# Reshaping an antibody against a crAss001_48 related protein

The antibody Fv covers a mostly helical surface of a crAss001_48 related protein from Tenacibaculum piscium. Hydrophobic side chains lie there among polar and charged ones, many of them acidic.

Target sequence: MNELRTKLITEANELNEKIDKLATFMDTDAFYEIDPLQSMLLGIQLNSMLSYYKTLETRVELMDVR

Starting antibody: VH: EVQLQQSGVELVRAGSSVKMSCKASGYTSTDYYMNWVKQRPGQGLEWIGYNYPADGDTAYNEKFKGKTTLTVDKSSSTAYMQLRSLTSEDSAVYFCARATPLRKLGGMDYWGQGTTLTVSS VL: DIQMTQIPSSLSASLGDRVSISCRASQDISHYLNWYQQKPDGTIKLLIYFRSVLESGVPSRFSGSGSGTDYSLTISNLEQEDIATYFCQQNYDYPYTFGGGTKLEIK

The predicted pose of the binder on its target:
């Protein structure tokens, strides 16, 4: 078992949990009632988290390709 | 390169069973989900279920429980789908498709070429 | 089961056009929406996952958007190679379900 691979998967899954919570919040009425600048920044934050997730995913996939 | 090679065209009689295969190559297949998808003309795509070989986790769409059995042979990197009690409603193209071991953000990123099943009376 | 309604079922457009395909879920799916392309020869590939993340190798003229129950795929600057059927799919909850497909033709 590759210890680095396991750590990357764990990190990606933890990030996924945060992405899931943010995306779910962005579907609620409460999201549209917060400060408009904060709601815009949460959208940017989600994009940053997705870029990080894609990087982790790619690192794992590269370790798995022959 | 990542490849999913499916078994060939099947022509079978109603009431019988068929077992089709999906051989994975170019990656470490035991740590990836293998999904199966049915496509009938005019009915689009239907998800059948998956195997996850690493821990044996298997899930089925309730619509296909009792109709299908999904298995995997880890030593040959080959996934199998058996369909039983065949009727004309089972005539379709069946795809295998892999998915990342990461939590569900990813979709089915590589697909086999499909196996065409024709059920005759 | 989460029902996925895809509109239109077919679409005809010119090279260079910008087109959009709509996909509606019967409940909120929190961005868990993927897009697939099926070429005329039957081969299928993933274009976009989690609403808007482009799969590696997919041209940037493809984009996804939406939230809650309403999602769309946009294809800018249509090329001949884009002749295909496009499917949305939710992976929010089991069973995973697909839209009915949109057949794109270039006139």
């Amino acid at each position: 078992m590759n210890e680095l691979r396991t750590k990357l998967i764990t990190e990606a899954n933890e990030l996924n949990e945060k992405i899931d919570k943010l995306a779910t919040f962005m579907d609620t009425d409460a999201f549209y009632e917060i400060d408009p600048l904060q709601s815009m920044l949460l959208g940017i934050q989600l994009n940053s988290m997705l870029s990080y997730y894609k990087t982790l995913e790619t690192r794992v996939e590269l370790m798995d390709v022959r | 390169e990542v490849q999913l090679q499916q078994s060939g065209v099947e022509l079978v009689r109603a009431g019988s069973s068929v077992k089709m295969s999906c051989k994975a190559s170019g990656y470490t297949s035991t740590d990836y989900y293998m999904n199966w998808v049915k496509q009938r003309p005019g009915q689009g795509l239907e998800w059948i279920g998956y195997n996850y070989p690493a821990d044996g986790d298997t899930a089925y769409n309730e619509k296909f429980k009792g109709k299908t059995t999904l298995t995997v042979d880890k030593s040959s990197s080959t996934a199998y789908m058996q369909l039983r009690s065949l009727t004309s409603e089972d005539s379709a193209v069946y795809f295998c498709a892999r998915a990342t071991p990461l939590r569900k953000l990813g979709g089915m990123d590589y697909w086999g070429q499909g196996t065409t099943l024709t059920v005759s009376s | 089961d989460i029902q996925m309604t895809q509109i239109p079922s077919s679409l005809s457009a010119s090279l260079g056009d910008r087109v959009s395909i709509s996909c509606r879920a019967s409940q909120d799916i929190s961005h868990y929406l993927n897009w697939y392309q099926q070429k005329p020869d039957g081969t299928i590939k993933l274009l976009i996952y989690f609403r808007s993340v482009l799969e590696s190798g997919v041209p940037s003229r493809f984009s996804g958007s939406g939230s809650g129950t309403d999602y769309s795929l946009t294809i800018s600057n249509l090329e001949q190679e884009d002749i295909a059927t496009y499917f949305c799919q939710q992976n929010y909850d089991y069973p995973y379900t697909f839209g009915g497909g949109t057949k794109l033709e270039i006139k």

All structures and binding outcomes here are computed predictions, with no experimental measurement behind them. Numbering runs sequentially along each chain. Antibody residues are marked heavy or light, and unmarked residues belong to the target. Each step modifies the template, meaning the best design so far.

## 1. Heavy S29F, L102F and K104L

In CDR-H3, heavy L102 rests against I9, A12, Y53 and E57, while heavy K104 grazes N16. Heavy S29 has no stable target contact. Computed binding goes down sharply. The antibody cannot be placed reliably, so no contacts explain the loss.

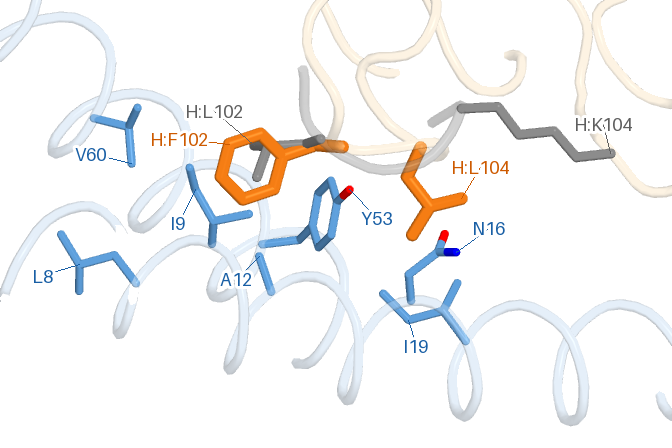
Heavy L102F and K104L near I9, A12, N16 and Y53, with old side chains gray, new ones orange and target residues blue. Dashes in these pictures mark polar contacts in a single prediction; the description keeps to bonds found in a majority of the models.

## 2. Heavy L102I, light S30D and Y49K

Heavy L102 lies on the patch around I9, the backbone of light S30 hydrogen-bonds to D27, and light Y49 bonds to K54 and E57. The variant is predicted to bind far more weakly, and its pose is uncertain. Placing like charges near D27 and K54 may contribute.

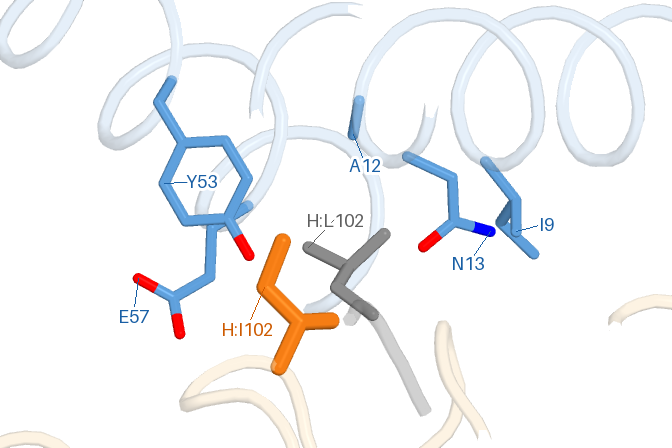
Heavy L102I beside I9, A12, Y53 and E57.

## 3. Heavy Y32H, light S30R and S56W

Heavy Y32 touches and hydrogen-bonds to D64, light S30 bonds to D27, and light S56 skims K54. This combination is far inferior by the score. Without a dependable structure, the cause stays open.

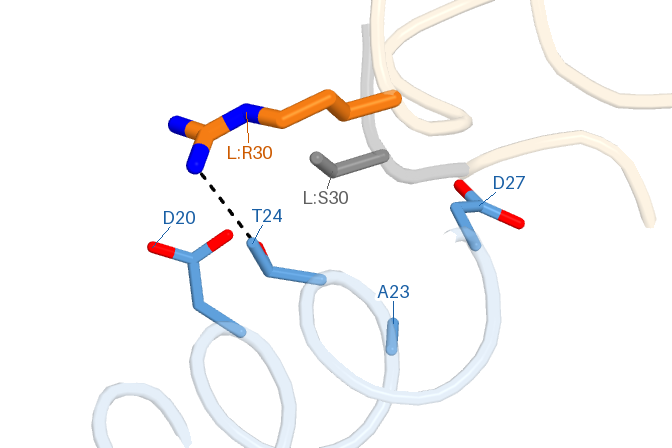
Light S30R near D20, A23, T24 and D27.

## 4. Light S30Q

Light S30, whose backbone links CDR-L1 to D27, now changes alone. Glutamine is predicted to weaken binding greatly, and no trustworthy pose emerges. It could in principle make the same backbone bond, which suggests that its longer side chain fits poorly. The starting antibody remains the template.

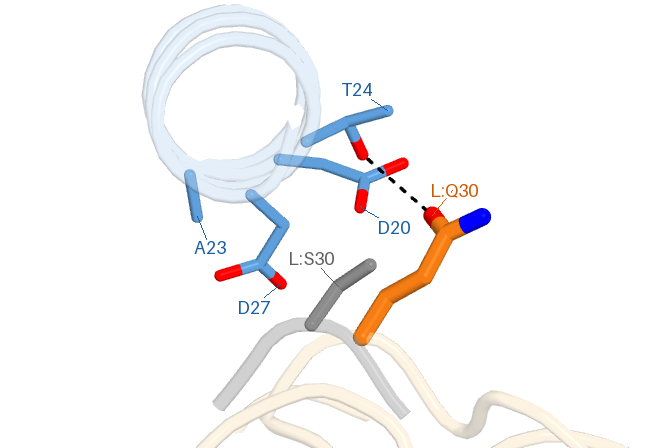
Light S30Q facing A23, T24 and D27.

## 5. Heavy L102F

Heavy L102 contacts I9, A12, Y53 and E57. With phenylalanine there, the antibody is predicted to bind more tightly and becomes the template. The new residue keeps those partners, reaches V60 and makes a backbone hydrogen bond to Y53, while heavy T100 settles against E57. The larger ring probably fills this mostly hydrophobic patch better. The loss in step 1 therefore seems to involve its companion substitutions.

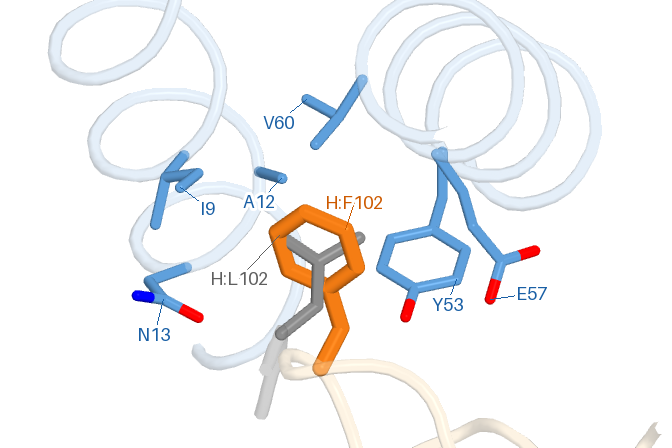
Heavy L102F among I9, A12, Y53, E57 and V60.

## 6. Heavy G26D and L105F

Heavy G26 pairs backbone to backbone with R66, and heavy L105 sits against N16, I19 and Y53. Computed binding goes down, so neither substitution is kept. Heavy F105 adds contact with L50, but heavy D26 loses the R66 bond and light E55 loses its salt bridge to K54. Glycine's flexibility may favor the backbone pairing, though either substitution could be responsible.

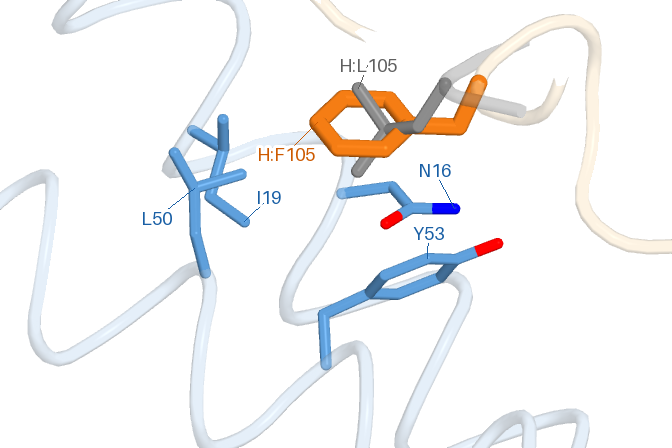
Heavy L105F with N16, I19, L50 and Y53.

## 7. Light F50Y

Light F50, in CDR-L2, lies against I19 and L50. Adding a hydroxyl is predicted to weaken binding greatly, and the template stands. Tyrosine keeps both contacts, and hydrogen bonds to D27 and K54 appear elsewhere. However, heavy F102 and T100 lose their packing against Y53 and E57 respectively, and the light E55 salt bridge breaks. Accommodating a polar group at this hydrophobic spot may disturb the wider fit.

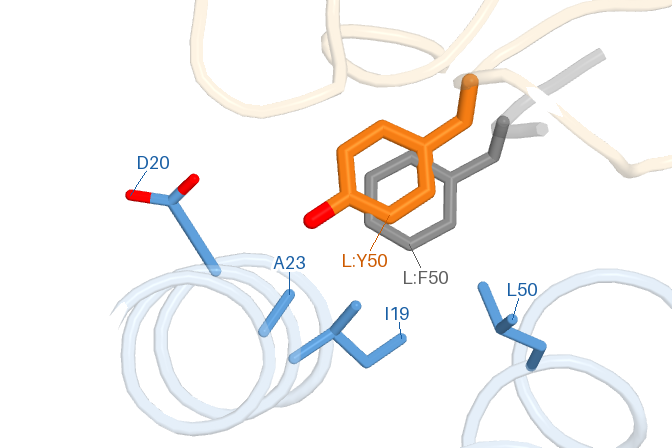
Light F50Y near I19, D20, A23 and L50.

## 8. Heavy L105M and light F50G

Both original residues touch I19, with heavy L105 also meeting N16 and Y53, and light F50 meeting L50. The pair proves far inferior by the score and gives no reliable pose. Removing the ring plausibly leaves a hydrophobic gap, although methionine's effect cannot be separated.

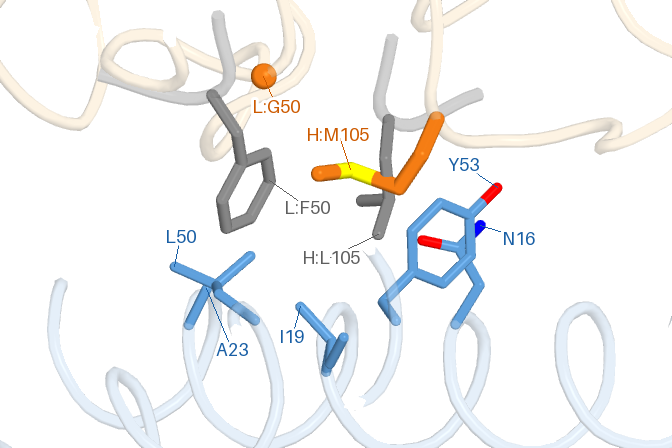
Heavy L105M and light F50G around N16, I19, L50 and Y53.

## 9. Light Y49F

In the template, framework residue light Y49 leans on K54 and hydrogen-bonds to E57. Computed binding is essentially unchanged, and the template keeps tyrosine. Phenylalanine touches Y53 and K54, and heavy R103 gains a backbone bond to N13. The hydroxyl's bond to E57 appears dispensable.

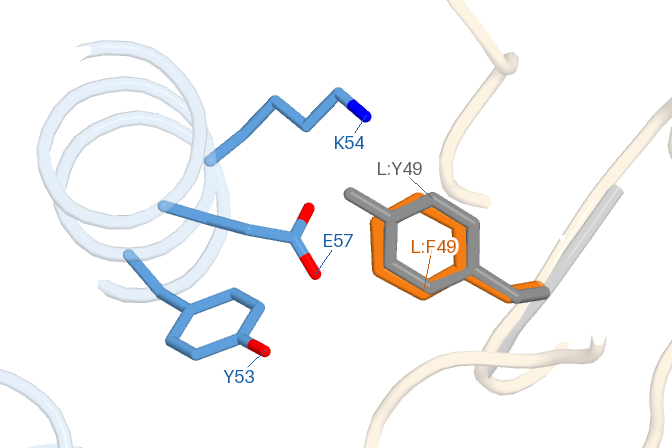
Light Y49F beside Y53, K54 and E57.

## 10. Light D28K and S30T

Light D28 holds a negative charge close to D27, to which light S30 hydrogen-bonds through both backbone and side chain. The substitutions are predicted to strengthen binding, and both enter the template. Light K28 bonds to the D27 backbone, while light T30 keeps serine's bonds and adds packing against A23 and T24. Some neighboring packing and the light E55 salt bridge are lost. Relief of repulsion and threonine's compact extra methyl may both help.

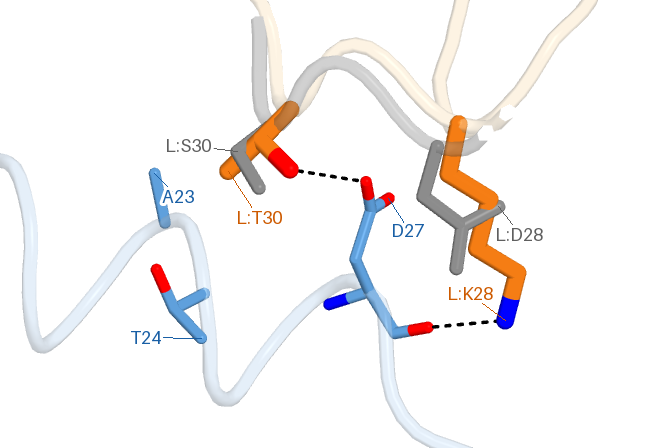
Light D28K and S30T near A23, T24 and D27.

## 11. Heavy D55N, P101I and R103W

Heavy D55 has no lasting target contact, and heavy P101 and R103 only brush R5 and N13 respectively. The variant is about level by the score and is set aside. Heavy I101 meets I9 and heavy Y32 reaches E61, but heavy N55 and W103 find no steady partner. The added packing brings no evident net benefit.

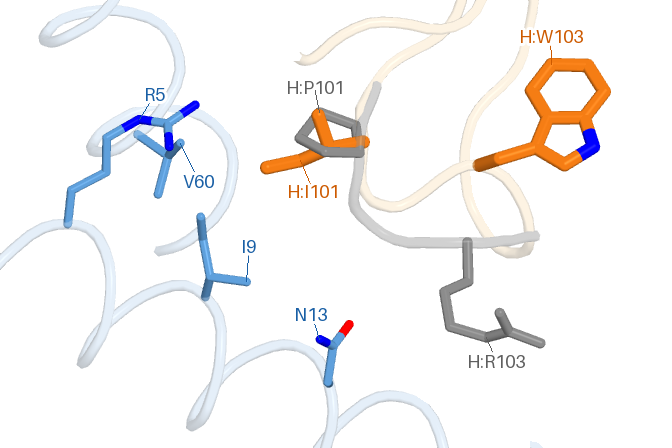
Heavy P101I and R103W with R5, I9, N13 and V60.

## 12. Heavy T100M and L105I, light Y49I

Heavy T100 and light Y49 both hydrogen-bond to E57, which the threonine also lies against. Heavy L105 covers N16, I19 and Y53. Computed binding goes up, and all three substitutions are carried forward.

Heavy M100 stretches across E57 and E61, heavy I105 keeps leucine's partners and adds a backbone bond to Y53, and light I49 makes only glancing contact. Heavy R98 also gains a salt bridge to E61. These gains may outweigh the lost bonds to E57, but no single substitution can take the credit.

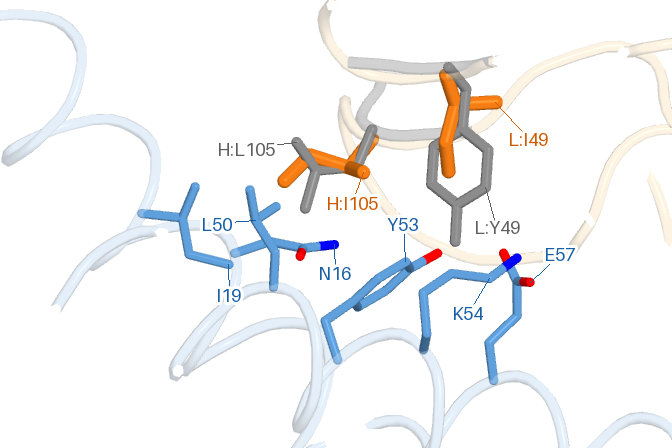
Heavy L105I and light Y49I near N16, I19, Y53, K54 and E57.

## 13. Heavy Y32A, P101V and I105L

Heavy Y32 holds D64, heavy P101 skims R5, I9 and N13, and heavy I105 engages N16, I19 and Y53. This variant is predicted to bind much more weakly. The antibody shifts, heavy A32 and V101 lack stable contacts, and heavy L105 retains only Y53. The backbone bonds from heavy G26 and T28 to R66 and D64 also vanish. Losing the tyrosine may unseat CDR-H1, though the other substitutions could contribute.

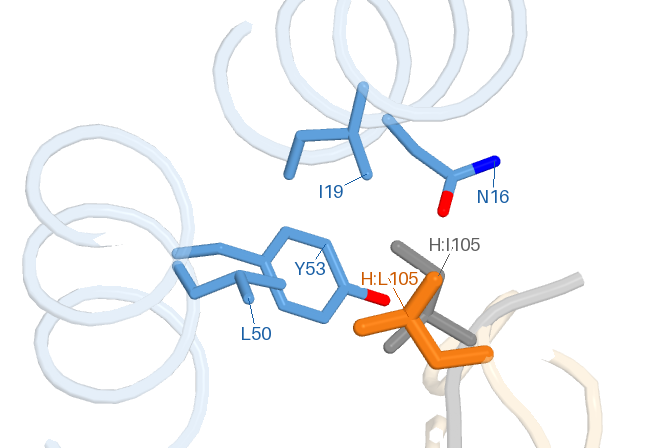
Heavy I105L with N16, I19, L50 and Y53.

## 14. Heavy R103S

Heavy R103 rests on N13 and bonds through its backbone to N13 and N16. Predicted binding holds steady, leaving the template as it is. Serine preserves both backbone bonds and adds a side-chain bond to N13, suggesting that the backbone matters more here than the charge.

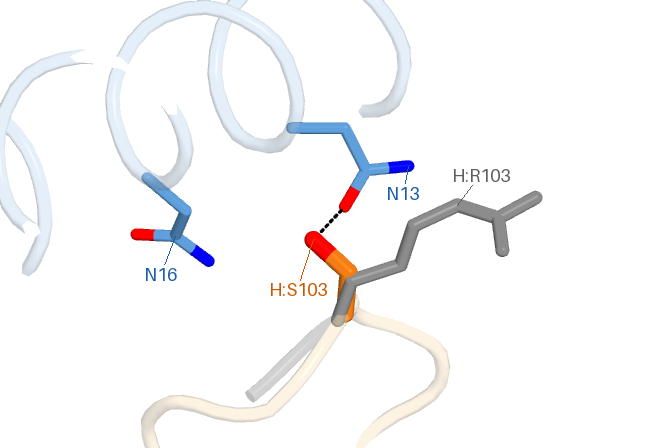
Heavy R103S beside N13 and N16.

## 15. Heavy R98K, I105R and Y110F

Heavy R98 forms a salt bridge with E61, which heavy Y110 only grazes, and heavy I105 sits on N16, I19 and Y53. Computed binding goes down steeply. Heavy K98 loses the bridge, and heavy F110 has no steady contact. Heavy R105 keeps the packing and hydrogen-bonds to N16, but drops the backbone bond to Y53. The broken bridge and a charge beside hydrophobic I19 are both plausible causes.

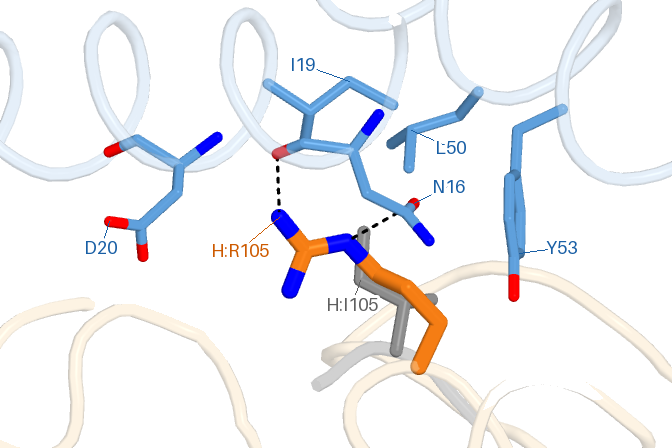
Heavy I105R near N16, I19, D20 and Y53.

## The resulting design

The best design is the template from step 12, carrying heavy T100M, L102F and L105I with light D28K, S30T and Y49I. It is far superior to the start by the score, and its interface is predicted with confidence.

Final antibody: VH: EVQLQQSGVELVRAGSSVKMSCKASGYTSTDYYMNWVKQRPGQGLEWIGYNYPADGDTAYNEKFKGKTTLTVDKSSSTAYMQLRSLTSEDSAVYFCARAMPFRKIGGMDYWGQGTTLTVSS VL: DIQMTQIPSSLSASLGDRVSISCRASQKITHYLNWYQQKPDGTIKLLIIFRSVLESGVPSRFSGSGSGTDYSLTISNLEQEDIATYFCQQNYDYPYTFGGGTKLEIK

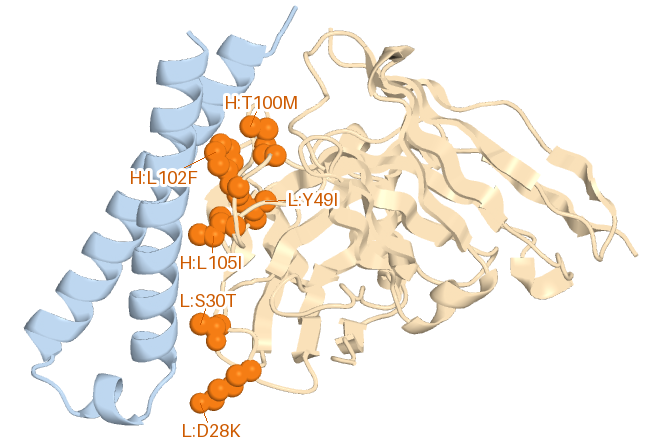
The whole final complex, with the target pale blue, the antibody pale orange and the substituted side chains as orange spheres.

## What this target wants

The predictions favor a hydrophobic center: phenylalanine at heavy 102 over I9, A12, Y53 and V60, and phenylalanine at light 50 against I19 and L50. Single substitutions support both choices. Isoleucine at heavy 105 and methionine at heavy 100 are favored as part of a group.

Around that center, the preferred model has a compact residue at light 30, lysine replacing the acid at light 28, tyrosine at heavy 32 on D64, and arginine at heavy 98 paired with E61. Heavy 26, 28 and 103 supply backbone bonds. Heavy 103 tolerates varied side chains, and light 49 can do without its hydroxyl.

The predictions argue most directly against tyrosine at light 50 and a long side chain such as glutamine at light 30. Combined substitutions also caution against stripping the rings from light 50 or heavy 32, replacing heavy G26 or R98, and putting a charge at heavy 105.